The target is UPF0178 protein HMPREF9488_02140, from Bacillota.

Target: MRLLIDGDACPNKEEVKNLAQKYGIEMIVFADYAHLLEDDYYHVVHCEVGRDSVDMQIINQARPYDLVVTQDYGLASLLLGKQVKVIHVSGMIINIDNIDQLLMSRYISAKQRRAQKHLKGPSKRTLEIKNKFLNTLENLLENKDII

Starting nanobody, numbered sequentially along its chain: EVQLVESGGGLVQPGGSLRLSCAASGRTSSLLIMAWFRQAPGQEREFVAGIVVRSGSTLYADSVRGRFTNSRDNSKNTLYLQMNSLRAEDTAVYYCAAEGPLSYSSDDDGDDFAYWGQGTLVTVSS

Co-folded model of the target and the binder:
Amino acid sequence: MRLLIDGDACPNKEEVKNLAQKYGIEMIVFADYAHLLEDDYYHVVHCEVGRDSVDMQIINQARPYDLVVTQDYGLASLLLGKQVKVIHVSGMIINIDNIDQLLMSRYISAKQRRAQKHLKGPSKRTLEIKNKFLNTLENLLENKDII
Amino acid sequence: EVQLVESGGGLVQPGGSLRLSCAASGRTSSLLIMAWFRQAPGQEREFVAGIVVRSGSTLYADSVRGRFTNSRDNSKNTLYLQMNSLRAEDTAVYYCAAEGPLSYSSDDDGDDFAYWGQGTLVTVSS
């Protein structure tokens, strides 16, 4: 198992790195050139716009049973077709059982959400989401042989 | 590089039926979701019906639920909208839209589909 990170979407990269190190998991961060990230532990793949985008590089490099962190449901749908595991940045596991409803909500409900896309909830909600994400991620990394 | 062409619009009496078609061509194997939208003169474009390409799962706006049926011909890359029990308020230009996970268009507007057809006019009038 490798841990592949959508660097444009994933929060808390330091905490994610600490978990990957704790369980001995190879970590790869995909980020555009505007973010000159470097690290002693994780490898950074620098991506361009378009054909070499973060999403395209993740799709091309992901292997069966890798774990991807992303917020992009379209990318998630393609990864599930390659037997790649997907966790959303909220801590939700994305799978065959929920991906269709996620896609419908994302692309069909967009008109109602357009008026609200500039506003997010309070920071206490963000802390709960962060903790759920990190706890779920830790469980997946600890149990990497369970499919 | 997906093209969408709508057809089947026309003039119909209240209570009548029409079937719209959207033929997709080009790189259609990467399509993820397809949808129908409509826009009446002076109004915002509004969602009508959508379908997830891989599973055939469908969703409808409340204003058309039970009257309209969205379906896809899996062999012809064609999306259909069967419209029954038509009302005057259904009068609009109907647009087909499509999105794929690798069809990069703009920033995460999120709300805009990457591909749109030219539209087909539906007029419901006595």

Every structure and every outcome below is computed, not measured: each effect comes from comparing how a structure prediction model scores the interface before and after a change.

### Variant 1: L32N and D112E

The starting nanobody is the current lead. Its Leu32, in CDR1, packs against the target's Leu103, while its Asp112, in CDR3, has no lasting contact with the target. What happens to computed binding when L32N and D112E are made together?

Prediction: the variant ranks worse, so the starting design remains the current lead. The model no longer places the binder with confidence, and no new contacts can be read for either residue. A likely reason is that Asn32 puts a polar side chain where an apolar one met a leucine. D112E keeps its negative charge, but its share in the loss is not isolated.

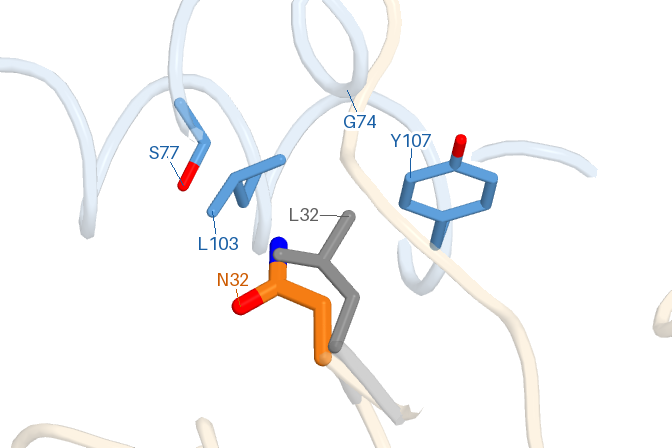
L32N laid onto the earlier design's pose, with the old side chain gray, the new one orange and the target's Gly74, Ser77, Leu103 and Tyr107 blue. Each close-up shows one of several predicted models, with close polar atoms joined by dashes; some don't hold up in repeat predictions, and the text doesn't count them.

### Variant 2: E99D and S103T

Both residues lie in CDR3. Glu99 packs on the target's Tyr107; Ser103 has no steady partner. Does shortening the acid at 99, along with S103T, help or hurt?

Prediction: computed binding goes up by a large margin, and both substitutions are carried forward in the new current lead. Asp99 now forms a salt bridge with the target's Arg106, while Thr103 still has no steady contact. The whole pose shifts too: the binder's Phe47 reaches Tyr107, and Tyr104 packs on Gly74 and hydrogen-bonds to the backbone of Leu103. The paired opposite charges probably contribute, but the shift makes it impossible to credit one substitution.

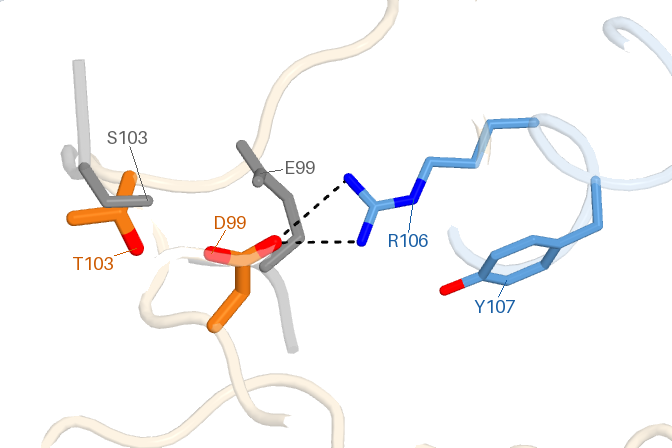
E99D and S103T, with the target's Arg106 and Tyr107.

### Variant 3: S106F and G110Y

In CDR3 of the current lead, Ser106 packs on the target's Tyr73 and hydrogen-bonds to its backbone. Gly110 only grazes Arg106 and Tyr107. Can two large aromatic side chains improve on this?

Prediction: the pair is deleterious, and neither substitution is kept. Phe106 packs on Tyr73, Ser105 and Arg106, and Tyr110 on Tyr107 and Ala110, so the variant ranks worse despite broader contact. One plausible cost is the serine's hydrogen bond, which phenylalanine's side chain cannot make.

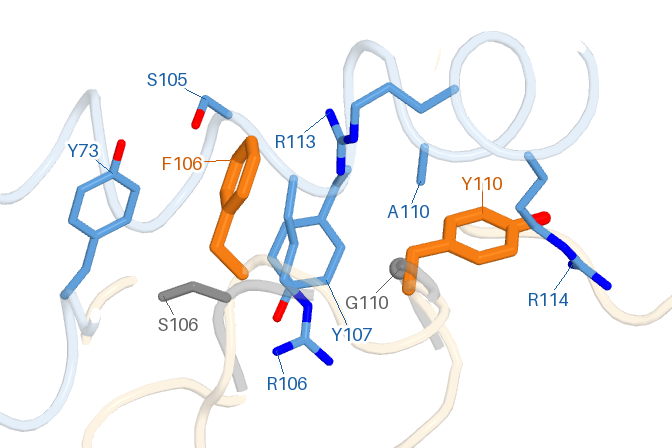
S106F and G110Y, with the target's Tyr73, Ser105, Arg106, Tyr107, Ala110, Arg113 and Arg114.

### Variant 4: D111T

Asp111, in CDR3, makes only slight contact with the target's Tyr107. How much can a single substitution matter at so quiet a position?

Prediction: a great deal. D111T is a far poorer predicted binder, and Asp111 stays. The model loses confidence in the placement altogether. The slight contact seen before does not explain so large an effect.

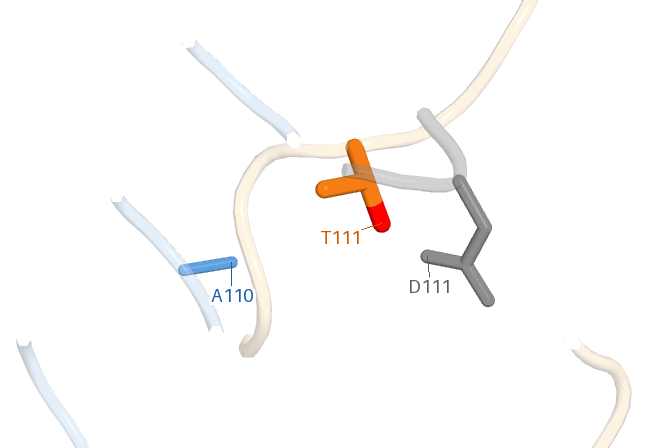
D111T laid onto the earlier design's pose, with the target's Ala110.

### Variant 5: P101M, D108V and D109I

Three CDR3 residues change at once. Pro101 packs on the target's Leu78, Asp108 lightly touches Arg113, and Asp109 lightly touches Arg106. Is a more apolar loop a better one here?

Prediction: computed binding goes down, and all three substitutions are dropped. Met101 still packs on Leu78, Val108 packs on Arg106, and Ile109 barely meets Ala110. Elsewhere, the binder's Leu32 trades Leu103 for Gly74, and Ser106 loses its hydrogen bond to the backbone of Tyr73, though the backbone of Asp112 gains one to Arg106. Removing two negative charges near arginines may be part of the cost.

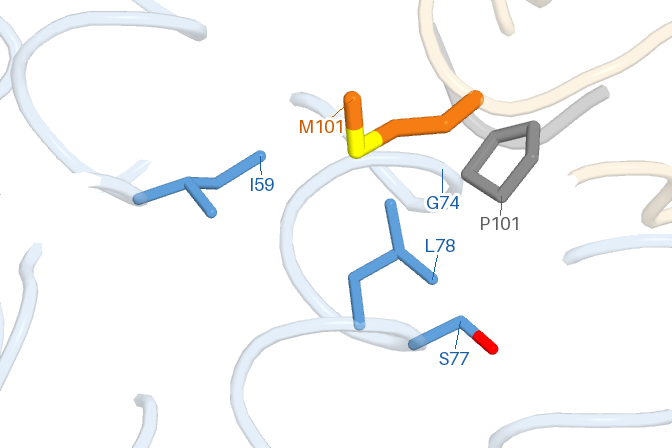
P101M, with the target's Ile59, Gly74, Ser77 and Leu78.

### Variant 6: G100L, Y104F and D112N

Tyr104, in CDR3, packs on the target's Tyr73, Gly74, Leu103 and Arg106, and hydrogen-bonds to the backbone of Leu103. Its neighbor Gly100 has no steady contact, and Asp112 just touches Arg106. What does the trio do, given that Y104F removes a hydroxyl?

Prediction: the effect is neutral, so the current lead is unchanged. Phe104 keeps all four packing contacts but loses the hydrogen bond; Leu100 and Asn112 behave much as the old residues did. This suggests that the aromatic ring matters more than the hydroxyl, unless another substitution hides a loss.

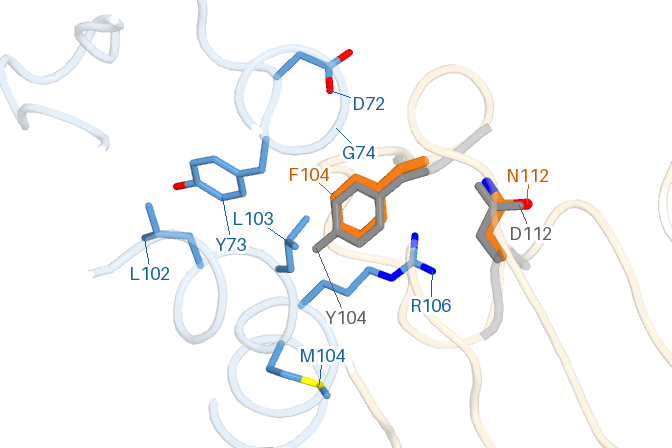
Y104F and D112N, with the target's Asp72, Tyr73, Gly74, Leu102, Leu103, Met104 and Arg106.

### Variant 7: G50R

Gly50, in CDR2, sits lightly against the target's Met104. Is there room for arginine?

Prediction: G50R ranks far worse, and Gly50 is retained. No trustworthy placement emerges, so Arg50 has no contacts to report. Its size and charge, where glycine has no side chain at all, are the likely problem.

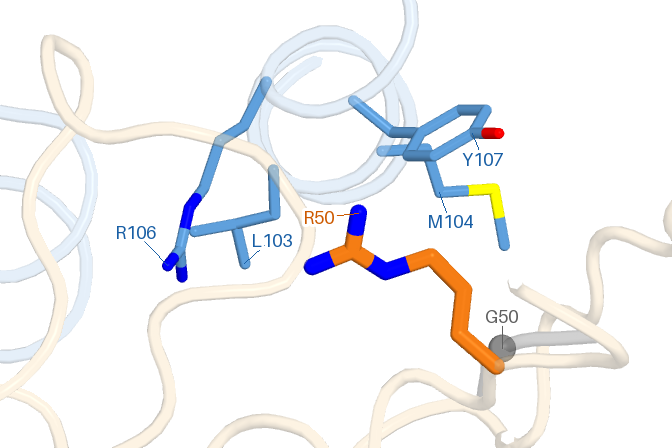
G50R, with the target's Leu103, Met104, Arg106 and Tyr107.

### Variant 8: L32I, L102H and D112S

Leu32 packs on the target's Leu103, and Leu102, in CDR3, on Met56 and Leu78. Asp112 makes slight contact with Arg106. Can the interface absorb all three substitutions?

Prediction: this is a much poorer predicted binder, and none of the three is kept. Ile32 still packs on Leu103 and adds Gly74 and Leu78, but His102 leaves the apolar pair for Asp55. Ser112 gains a backbone hydrogen bond to Arg106 as Ser105 loses its own, and Ser106 loses its bond to Tyr73. A new salt bridge from the binder's Asp62 to Lys111 does not compensate. Losing leucine's apolar contacts at 102 is a reasonable suspect, though not an isolated one.

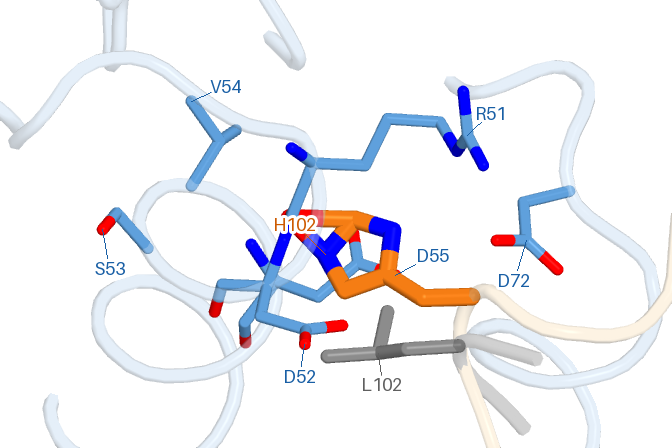
L102H, with the old binder laid onto the new pose and the target's Arg51, Asp52, Ser53, Val54, Asp55 and Asp72.

### Variant 9: L32Q

Leu32 still packs on the target's Leu103. What does a polar side chain of similar length do there, with nothing else changed?

Prediction: L32Q is strongly deleterious, and Leu32 stays. The model cannot settle on a placement. With no companion substitution to blame, the likely reason is glutamine's polarity at an apolar contact.

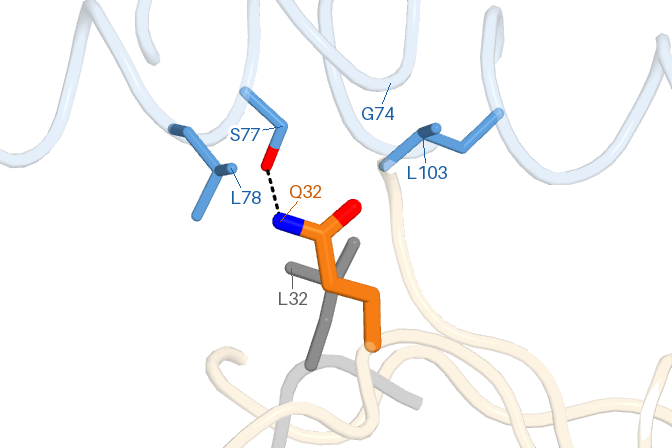
L32Q, with the target's Gly74, Ser77, Leu78 and Leu103.

### Variant 10: I33L and D108K

Ile33, in CDR1, packs on the target's Met104, and Asp108 touches Arg113 lightly. What follows from reshaping one apolar side chain and reversing one charge?

Prediction: the pair ranks worse and is set aside. Leu33 has only weak contact with Leu103 and Tyr107, while Lys108 packs on Arg106, placing like charges together, which is probably unfavorable. Ser106 again loses its hydrogen bond to Tyr73, although Tyr104 gains one to the backbone of Leu102.

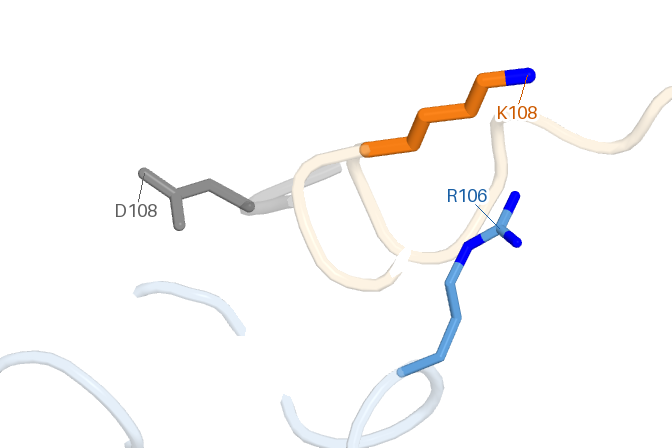
D108K, with the old binder laid onto the new pose and the target's Arg106.

### Variant 11: F113M

Phe113, near the end of CDR3, packs on the target's Tyr107. Can a flexible, unbranched side chain replace the ring?

Prediction: yes, F113M is beneficial and joins the current lead. Met113 still packs on Tyr107, and Asp109 now packs on Ala110, while Ser106 gives up its hydrogen bond to Tyr73. These modest changes do not clearly account for the gain.

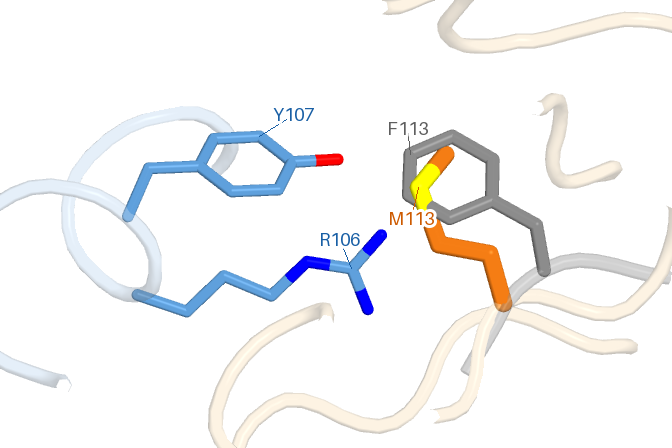
F113M, with the target's Arg106 and Tyr107.

### Variant 12: L32V, P101H and Y104W

Leu32 packs on the target's Leu103, Pro101 on Gly74 and Leu78, and Tyr104 on Tyr73, Gly74, Leu103 and Arg106, with a hydrogen bond to the backbone of Leu103. Does this set improve the lead?

Prediction: computed binding goes down, and the lead stands. Val32 keeps its contact and Trp104 keeps all of Tyr104's. His101 packs on Ser77 and Leu78 and hydrogen-bonds to Ser77, but loses Gly74. Nearby, Val52 loses Leu103, Leu102 loses Leu78 and Ser106 loses Tyr73. Those scattered losses may outweigh the new bond; no single substitution can be blamed.

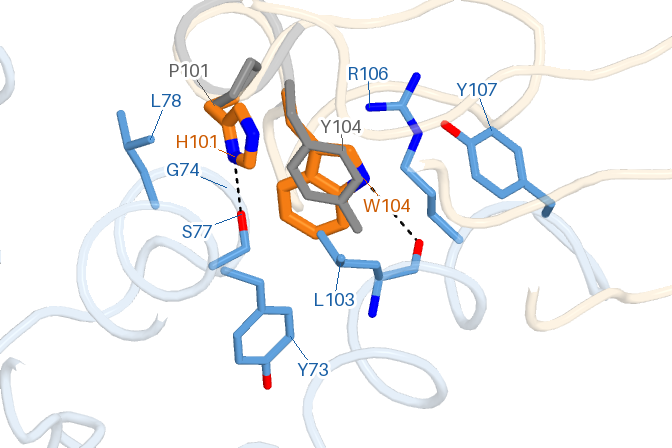
Y104W and P101H, with the target's Tyr73, Gly74, Ser77, Leu78, Leu103, Arg106 and Tyr107.

### Variant 13: A35W

Ala35, in CDR1, barely meets the target's Tyr107. Would a large aromatic side chain make more of that neighbor?

Prediction: A35W is a far poorer predicted binder, and Ala35 remains. Trp35 touches Tyr107 no more firmly than alanine did. Meanwhile Ser105 loses its backbone hydrogen bond to Arg106, and Asp109 its packing on Ala110. Tryptophan's bulk probably disturbs the surroundings.

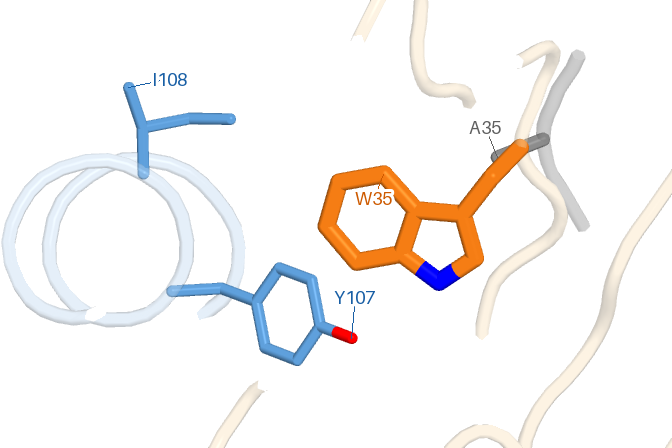
A35W, with the target's Tyr107 and Ile108.

### Variant 14: D99L, G100T and D112N

Asp99 holds a salt bridge with the target's Arg106. Gly100 and Asp112 have no steady contacts in this lead. Can the binder afford to give up that charge pair?

Prediction: it can in this combination, which ranks better; all three substitutions enter the new current lead. Leu99 only lightly touches Arg106 and Tyr107, and Thr100 finds no steady partner. Asn112 and Asp109 each gain a backbone hydrogen bond to Arg106, and Tyr104 adds one to the backbone of Leu102. Asp108 loses a salt bridge with Arg106, Val52 loses Leu103 and Asp109 loses Ala110. The new hydrogen bonds may repay the lost charge pairs, but the trio cannot be untangled.

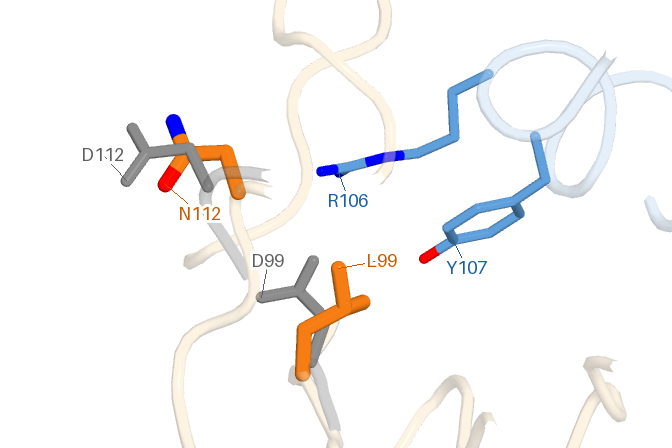
D99L and D112N, with the target's Arg106 and Tyr107.

### Variant 15: P101D, Y104L and G110A

Pro101 packs on the target's Gly74 and Leu78. Tyr104 packs on Tyr73, Gly74, Leu103 and Arg106 and bonds to the backbones of Leu102 and Leu103. Gly110 grazes Arg106 and Tyr107. What remains after all three change?

Prediction: very little; the variant ranks far worse, and the lead is unchanged. No confident placement survives. Charge at 101 and the missing aromatic ring at 104 are both plausible causes, and they cannot be separated here.

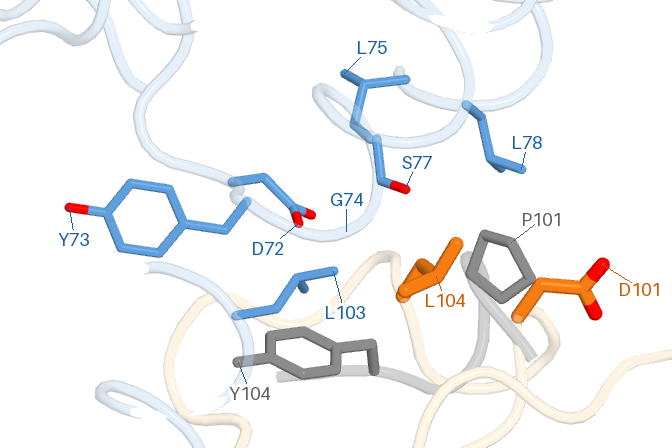
Y104L and P101D, with the target's Asp72, Tyr73, Gly74, Leu75, Ser77, Leu78 and Leu103.

### Variant 16: L59F, Y104A and G110P

Leu59, in CDR2, packs on the target's Met104. Tyr104 and Gly110 have the contacts just described. Can a larger side chain at 59 offset a much smaller one at 104?

Prediction: no, the set is strongly deleterious and is discarded. Phe59 packs on Asp100, Gln101 and Met104, but Ala104 and Pro110 have no steady contacts. The pose shifts, moving Phe47 from Tyr107 to Met104 and Ile108; Ser106 loses Tyr73, and Asp109 its hydrogen bond to Arg106. Alanine is too small to replace tyrosine's broad contact, a likely part of the loss.

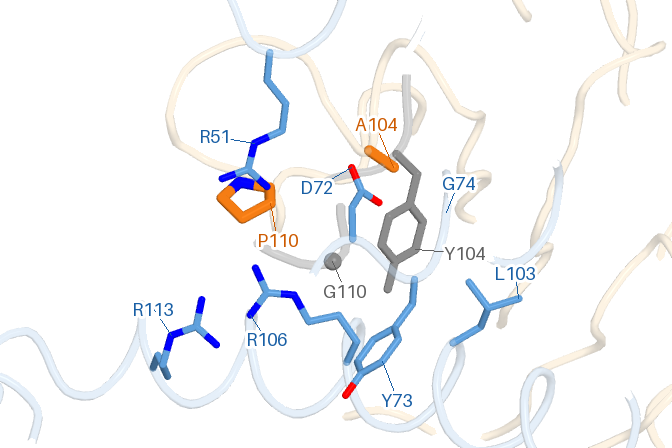
Y104A and G110P, with the target's Arg51, Asp72, Tyr73, Gly74, Leu103, Arg106 and Arg113.

### Variant 17: M113L

Met113 packs on the target's Tyr107. Is leucine, also apolar and similar in size, an equal substitute?

Prediction: far from it. M113L ranks much worse, and Met113 stays. Leu113 has no steady contact, the pose shifts, Ile33 loses Met104, and Asp109 loses its hydrogen bond to Arg106. The lost contacts fit the result, but do not show why so mild a substitution triggers them.

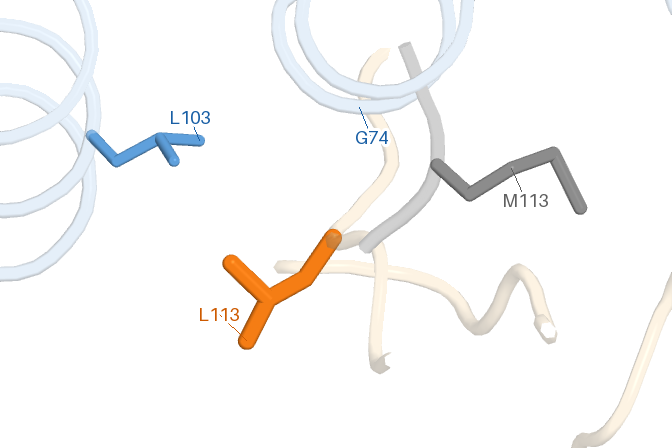
M113L, with the old binder laid onto the new pose and the target's Gly74 and Leu103.

### The overall best

The best design is the lead set by variant 14. It carries E99L, G100T, S103T, D112N and F113M relative to the start, and ranks far better than it.

Final nanobody: EVQLVESGGGLVQPGGSLRLSCAASGRTSSLLIMAWFRQAPGQEREFVAGIVVRSGSTLYADSVRGRFTNSRDNSKNTLYLQMNSLRAEDTAVYYCAALTPLTYSSDDDGDNMAYWGQGTLVTVSS

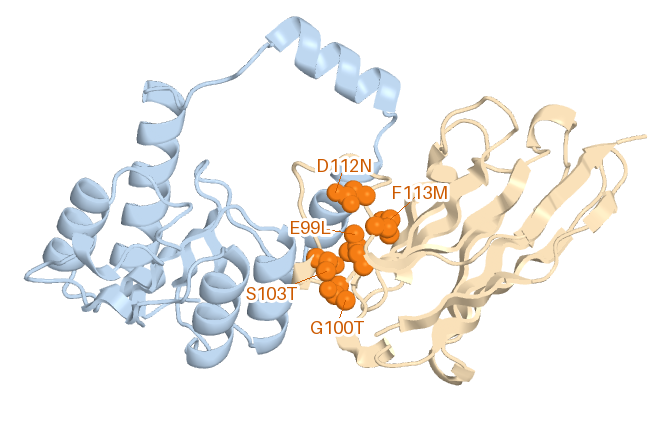
The whole final complex, target pale blue and binder pale orange, with the side chains that differ from the start as orange spheres.

### What this target wants from a binder

The predictions favor an apolar CDR1 facing the target's Leu103, Met104 and Tyr107. Leu32 is the clearest case: glutamine alone is very costly, and no replacement tried there, polar or apolar, appears in a better design. Ile33 also looks worth keeping, though its only test was paired. Small residues are favored at 35 and 50, where tryptophan and arginine each fail alone.

In CDR3, position 104 appears to need an aromatic ring over Tyr73, Gly74, Leu103 and Arg106. Phenylalanine is tolerated in a neutral set, while leucine and alanine appear only in sets that fail badly. Pro101 and Leu102 suit the apolar patch around Leu78; their replacements all lose, but always in company. Methionine is favored at 113 over both phenylalanine and leucine, each compared singly.

Around Arg106, a salt bridge from position 99 is not essential, since leucine there belongs to the best design. Asp111 should stay, for reasons the contacts leave open, and replacing Asp108 or Asp109 has not helped in any mixture tried. In CDR2, Ser55 and Ser57 hydrogen-bond to Asp100 in the final model, but neither was varied, so their importance remains untested.